The target is a peptidyl-prolyl cis-trans isomerase from Myxococcota, possibly one domain of it: MSQSIAEGMVVGYRFTMIRREDGEELGGSPDGETDFYLHGAENIPPGLEAGLEGHKVGDKFQIDVDAAEGFGDRQDIEPIQVERSQFGEGDELEVGASVVAESDDGEPFLLFVVDFDDDKVVLDPNHPLAGVDLRFDVEVVSVRDATESEREHGHPHEGHHHHDH

The starting binder is an 81-residue miniprotein: MSERERRIRKLREIIRRAIEKVDRGEYDWEEFVEEMEEVFEDVRSKIVKIDGEELHLYILVGKLDAFELYELMVFFQRIRQ

Predicted structure:
Amino acid sequence: MSQSIAEGMVVGYRFTMIRREDGEELGGSPDGETDFYLHGAENIPPGLEAGLEGHKVGDKFQIDVDAAEGFGDRQDIEPIQVERSQFGEGDELEVGASVVAESDDGEPFLLFVVDFDDDKVVLDPNHPLAGVDLRFDVEVVSVRDATESEREHGHPHEGHHHHDH
Amino acid sequence: MSERERRIRKLREIIRRAIEKVDRGEYDWEEFVEEMEEVFEDVRSKIVKIDGEELHLYILVGKLDAFELYELMVFFQRIRQ
């Protein structure tokens, strides 16, 4: 029985994410691994979810996702510098790293490392992929009804063991 | 499993619980920050200005893949509303 992807289903899929402007591969499912999400639960970007709706196991296709339905539009805000000493010496400091911040009013913000050296770190409120139109090359691997627990929690369980077979 | 992979798994769990609490009207920012501090590096000693807004830096999360970052962005959007 072939089920079409719809709300309330756990979908296993594989993908490659591509920048549409120049065709550069930006990321994707690790080799040999399947990614899972709960359809209708905002687990993945809305443009990608919409493109997967109605498809079945074995389908291979492309989904175009404009920036607004992906990682958002880009804002014209200047990056700032902070002292490197504000950060520990852990291995999490790298270009593209996220920093959680809060305004005086208690509103959360994300900042992203766009450059750093021994003395300073440069932070940008724009996500690295803000303003980027995307294309996903996808393959649907599995589709099943979510369990009651998965629907209640809003995300799929990691199936059984990682080496399930 | 690498330490980075372990931290990302914990981030997903923290976000999932936080979203459930927002949906139930039980969300608490200080609790979220405390959970994050158990996993990630604390940066709270610095006040910065971006686009005229004074911000307090709290936590260096590290580099997230596109979908992990999407989940965090959705959470932040929900608690701003």

The binder's second strand pairs with target residues S98 to E102. Its third helix lies across a hydrophobic pocket around target F15, P45 and F71, and a neighboring patch from P108 to F112. Every structure and outcome here is a computer prediction, not a measurement. Substitutions are made in the binder, always on the best design so far, the incumbent.

What happens with K to H at position 46, I to T at 59 and F to Q at 76? K46 grazes target Q86, I59 pairs with V100's backbone, and F76 rests on V100 and P108 to L110. The set is predicted to be harmful. H46 reaches target F87 and D91, but T59 loses the pairing and Q76 covers less of the patch, probably the greater cost.

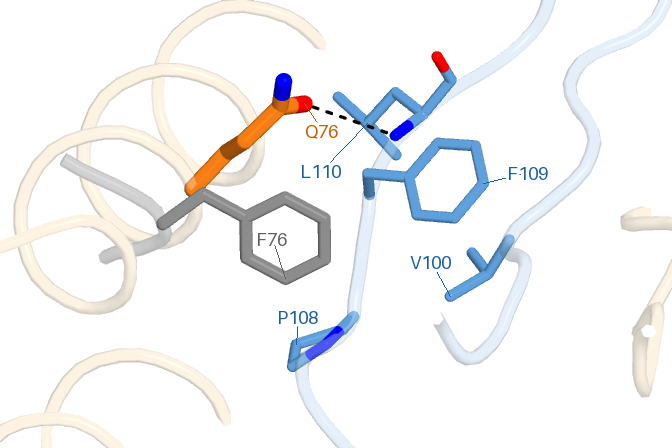
F to Q at 76 by target V100 and P108 to L110, with the old side chain gray, the new orange and the target blue. Here and below, any dashes link polar atoms that lie close in one sampled model; a bond that most other predictions lack is treated as absent in the text.

How about F to P at 76 with R to Q at 80? F76 covers that patch, and R80 hydrogen-bonds to target P108's backbone. This candidate comes out far behind in the prediction. Neither replacement holds a contact and the binder shifts; proline may also distort the helix.

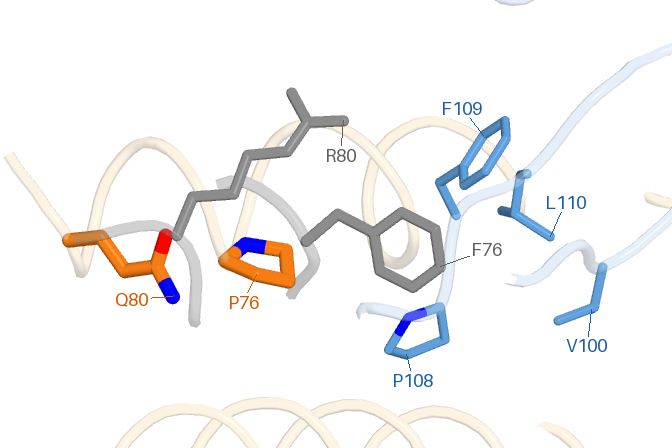
F to P at 76 and R to Q at 80, by target V100 and P108 to L110.

What of R to A at 4, F to M at 67 and R to Y at 80? R4 forms a salt bridge with target E94, F67 fills the pocket, and R80 holds P108. Together they are predicted to be harmful. The bridge goes, M67 loses target I44 and L48, and Y80 keeps P108 without the hydrogen bond. Any of these could matter.

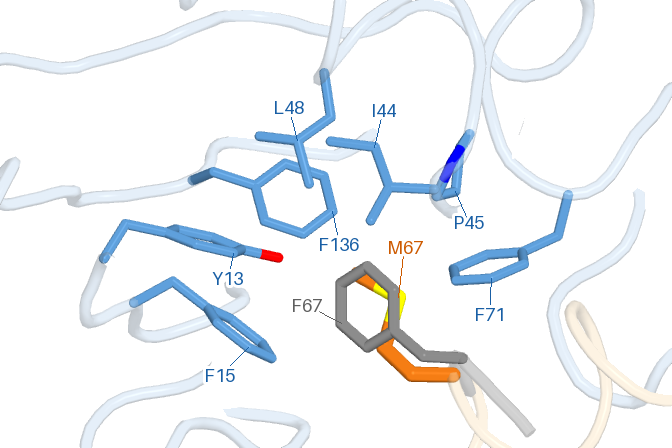
F to M at 67, among target F15, I44, P45, L48 and F71.

Do L to Q at 57 and A to I at 66 make a difference? L57 touches target V99, and A66 touches F71. The pair is predicted to be harmless, with no clear gain, so the incumbent stays. Q57 hydrogen-bonds to target E102 and I66 adds F15, M17 and F136, but binder Y70 loses a hydrogen bond, perhaps offsetting this.

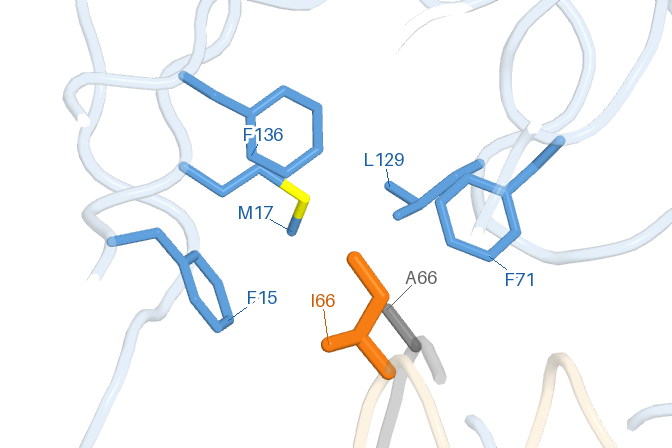
A to I at 66, near target F15, M17, F71 and F136.

How do L to A at 55 and E to Q at 71 fare? L55 lies against target A101 to S103 and F109, while E71 skims N43. The prediction puts them behind. Q71 hydrogen-bonds to N43's backbone, but alanine seems too short to replace leucine's packing.

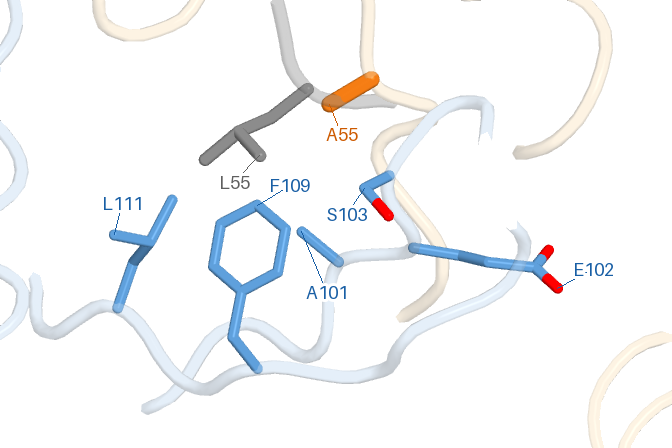
L to A at 55, beside target A101 to S103 and F109.

What about K to Y at 46 and Y to W at 70? K46 brushes target Q86, and Y70 spans N43 to P46 and F71. The candidate comes out ahead in the prediction and becomes the incumbent. Y46 meets target F87 and hydrogen-bonds to D91, plausibly suiting that mixed nonpolar and acidic spot. W70 adds E42 but gives up P46 and a hydrogen bond to I44. Either substitution could be responsible.

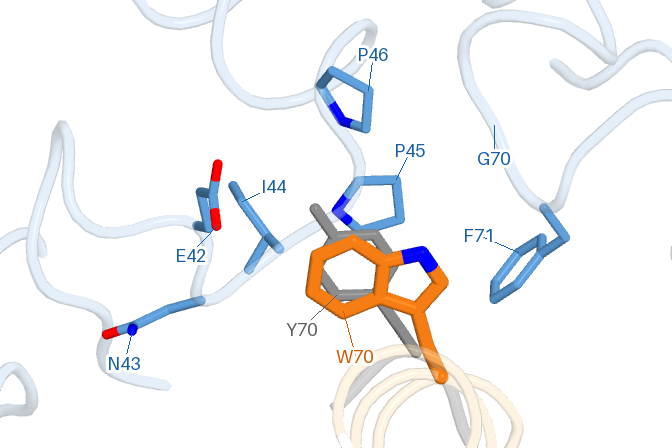
Y to W at 70, by target E42 to P46 and F71.

What follows from R to Y at 44, V to T at 48 and W to K at 70? R44 hydrogen-bonds to target E92, V48 touches V82 and Q86, and W70 lines the pocket's rim. These are predicted to be very harmful. Y44 loses the hydrogen bond, T48 loses V82, and K70 keeps only F71, suggesting that lysine covers the rim poorly.

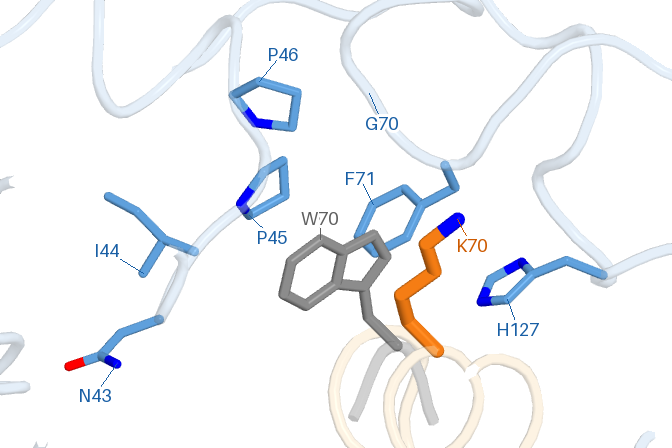
W to K at 70, by target N43 to P46 and F71.

And R to F at 4 with L to S at 72? In this incumbent, R4 touches target F15 and bridges to D35, while L72 grazes L110. The candidate falls far behind in the prediction. F4 finds no lasting partner, and other first-helix contacts disappear. S72 still grazes L110, but may weaken the binder's own packing.

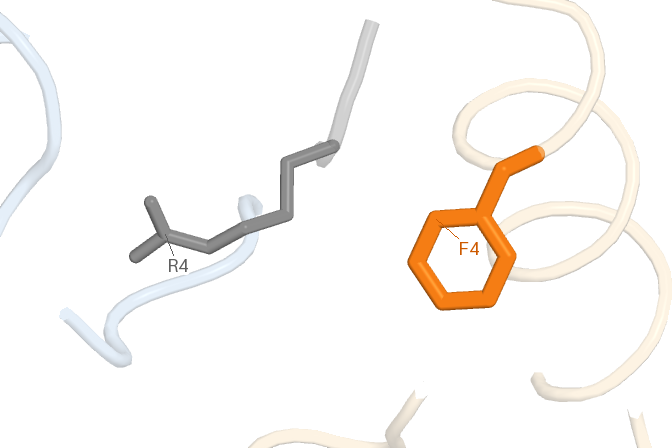
R to F at 4, with the old binder overlaid on the new pose and no target residue near enough to draw.

Where do R to Y at 12, V to M at 48 and I to F at 50 lead? R12 touches target N43 and H155, V48 meets V82 and Q86, and I50 meets I80 and V82. The prediction places this set far behind. Y12 moves to target H160, M48 adds F87, and F50 loses V82. Binder R4's salt bridge also breaks, so the first helix may be displaced.

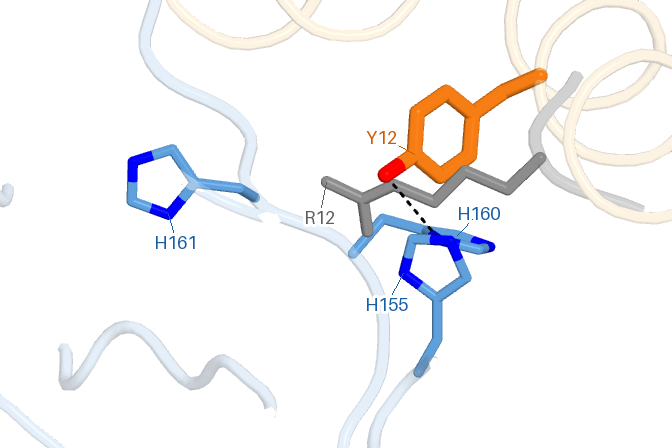
R to Y at 12 near target H155, H160 and H161, with the old binder overlaid on the new pose.

What do E to Y at 3 and Y to R at 46 do? E3 skims target E33, and Y46 engages F87 and D91. They are predicted to be harmful. Y3 has no stable contact, and R46 forms a salt bridge with D91 but leaves F87. Charge pairing may not repay the lost ring contact.

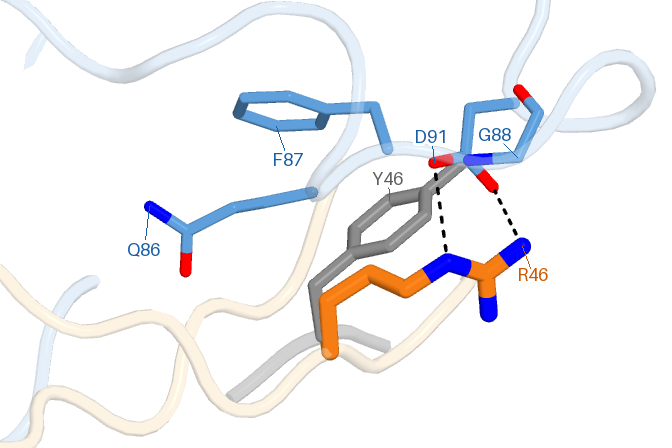
Y to R at 46, beside target F87 and D91.

How about W to V at 29, I to F at 47 and W to H at 70? W29 touches target V100, E102 and P108, I47 brushes Q86, and W70 covers the rim. The trio is predicted to be helpful and is carried forward. V29 drops V100, and F47 remains marginal. H70 hydrogen-bonds to the backbones of target E42 and I44 while staying against P45 and F71, a plausible but unisolated source of the gain.

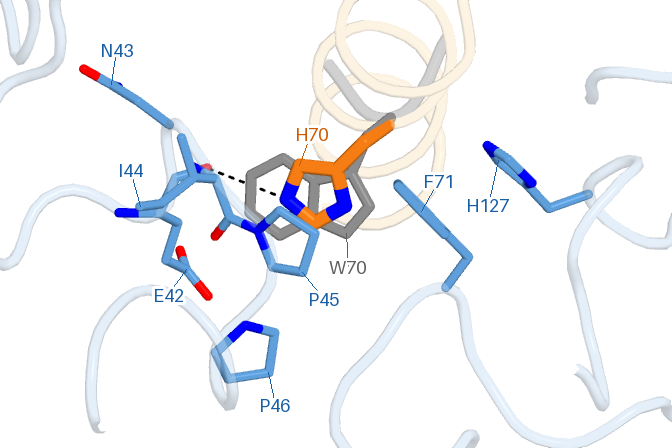
W to H at 70, by target E42 to P46 and F71.

What comes of Y to F at 58 and M to Q at 73? Y58 pairs with target V100, and M73 touches L110, F112 and H127. This candidate comes out behind in the prediction. F58 preserves the pairing, but Q73 retains only H127, so a polar group probably suits the hydrophobic patch poorly.

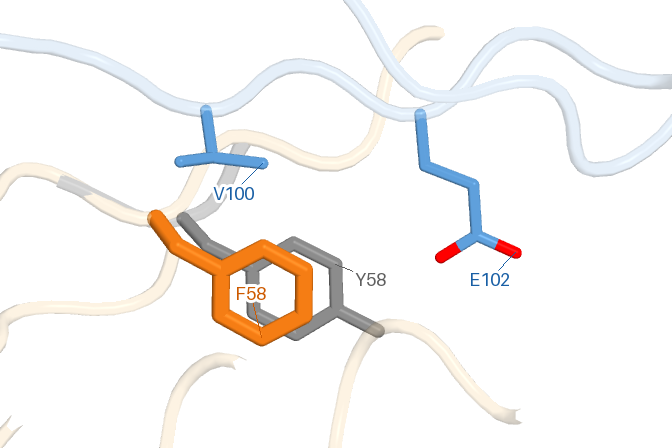
Y to F at 58, beside target V100 and E102.

What about I to V at 59 and L to F at 60? I59 touches target F87 and V99, and L60 pairs with S98. They come out ahead in the prediction, giving a new incumbent. V59 keeps only V99, while F60 keeps the pairing and extends onto target V100, perhaps covering the strand better.

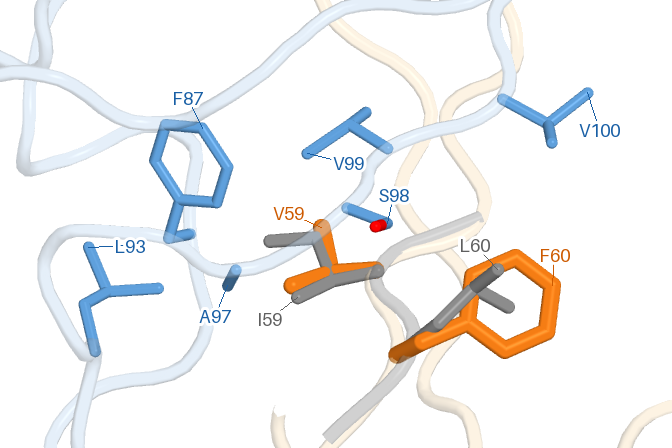
I to V at 59 and L to F at 60, near target F87 and S98 to V100.

How do E to T at 54 and Y to F at 58 compare? E54 brushes target E102 and S103, and Y58 pairs with V100. The change is predicted to be harmless but no improvement, and is not kept. T54 only grazes target D104 and F58 keeps tyrosine's contacts. The hydroxyl looks dispensable, which points to position 73 in the earlier pairing.

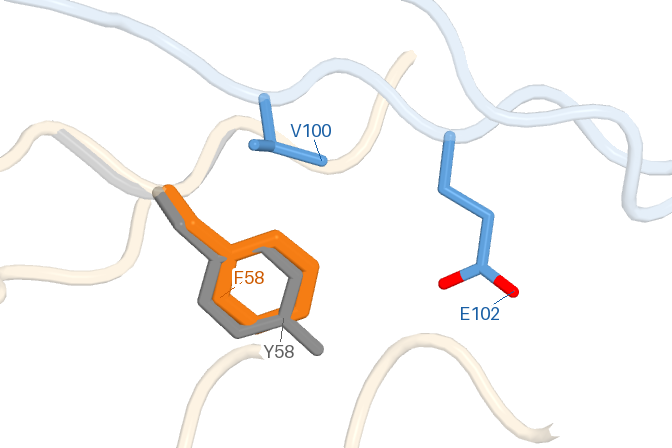
Y to F at 58, next to target V100 and E102.

What happens with H to K at 56, L to T at 69 and R to Q at 80? H56 pairs with target E102, L69 touches F112 and P128, and R80 now hydrogen-bonds to E107. The set is predicted to be very harmful. K56 keeps the pairing, T69 trades P128 for H127, and Q80 bonds to P108's backbone. A few contacts fade elsewhere, but these shifts don't readily explain so large a drop.

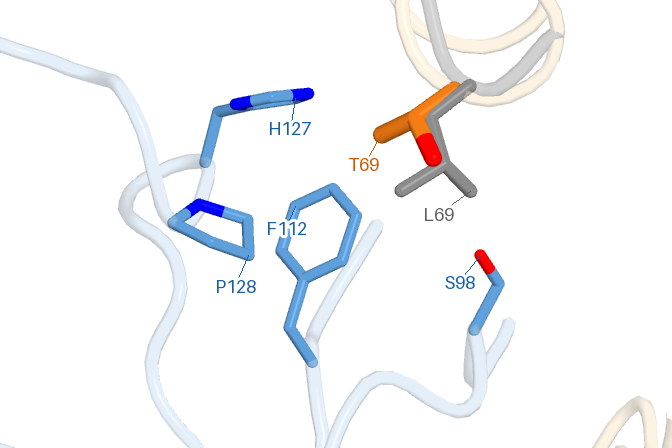
L to T at 69, near target F112, H127 and P128.

The best design overall carries V29, Y46, F47, V59, F60 and H70. It comes out far ahead of the start in the prediction, with a confidently modelled interface: MSERERRIRKLREIIRRAIEKVDRGEYDVEEFVEEMEEVFEDVRSYFVKIDGEELHLYVFVGKLDAFELHELMVFFQRIRQ

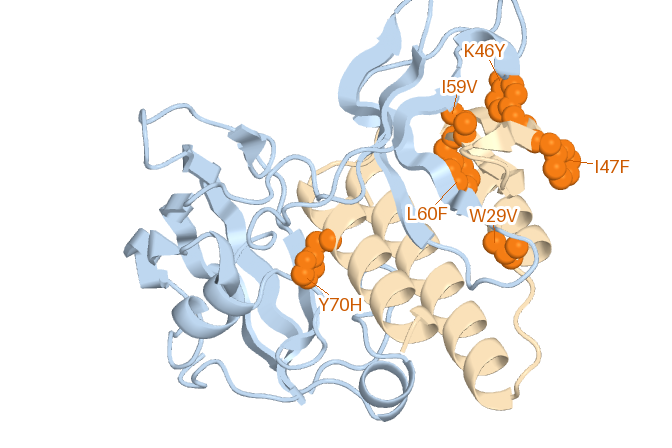
The final complex, target pale blue and binder pale orange, with side chains that differ from the start as orange spheres.

For this target, the predictions favor backbone pairing from binder positions 56, 58 and 60 to target E102, V100 and S98, flanked by hydrophobic side chains such as L55 and F60. On the third helix they favor F67 in the pocket, a ring at 70 on its rim, and nonpolar L69, M73 and F76 over the target's P108 to F112 patch. Around the edges, they favor tyrosine at 46 against target F87 and D91, and keeping the arginines at 4, 12 and 80.

Since substitutions came in groups, these individual preferences are inferences. The predictions argue against polar replacements over the hydrophobic patch, proline at 76, lysine at 70 and trimming L55 to alanine.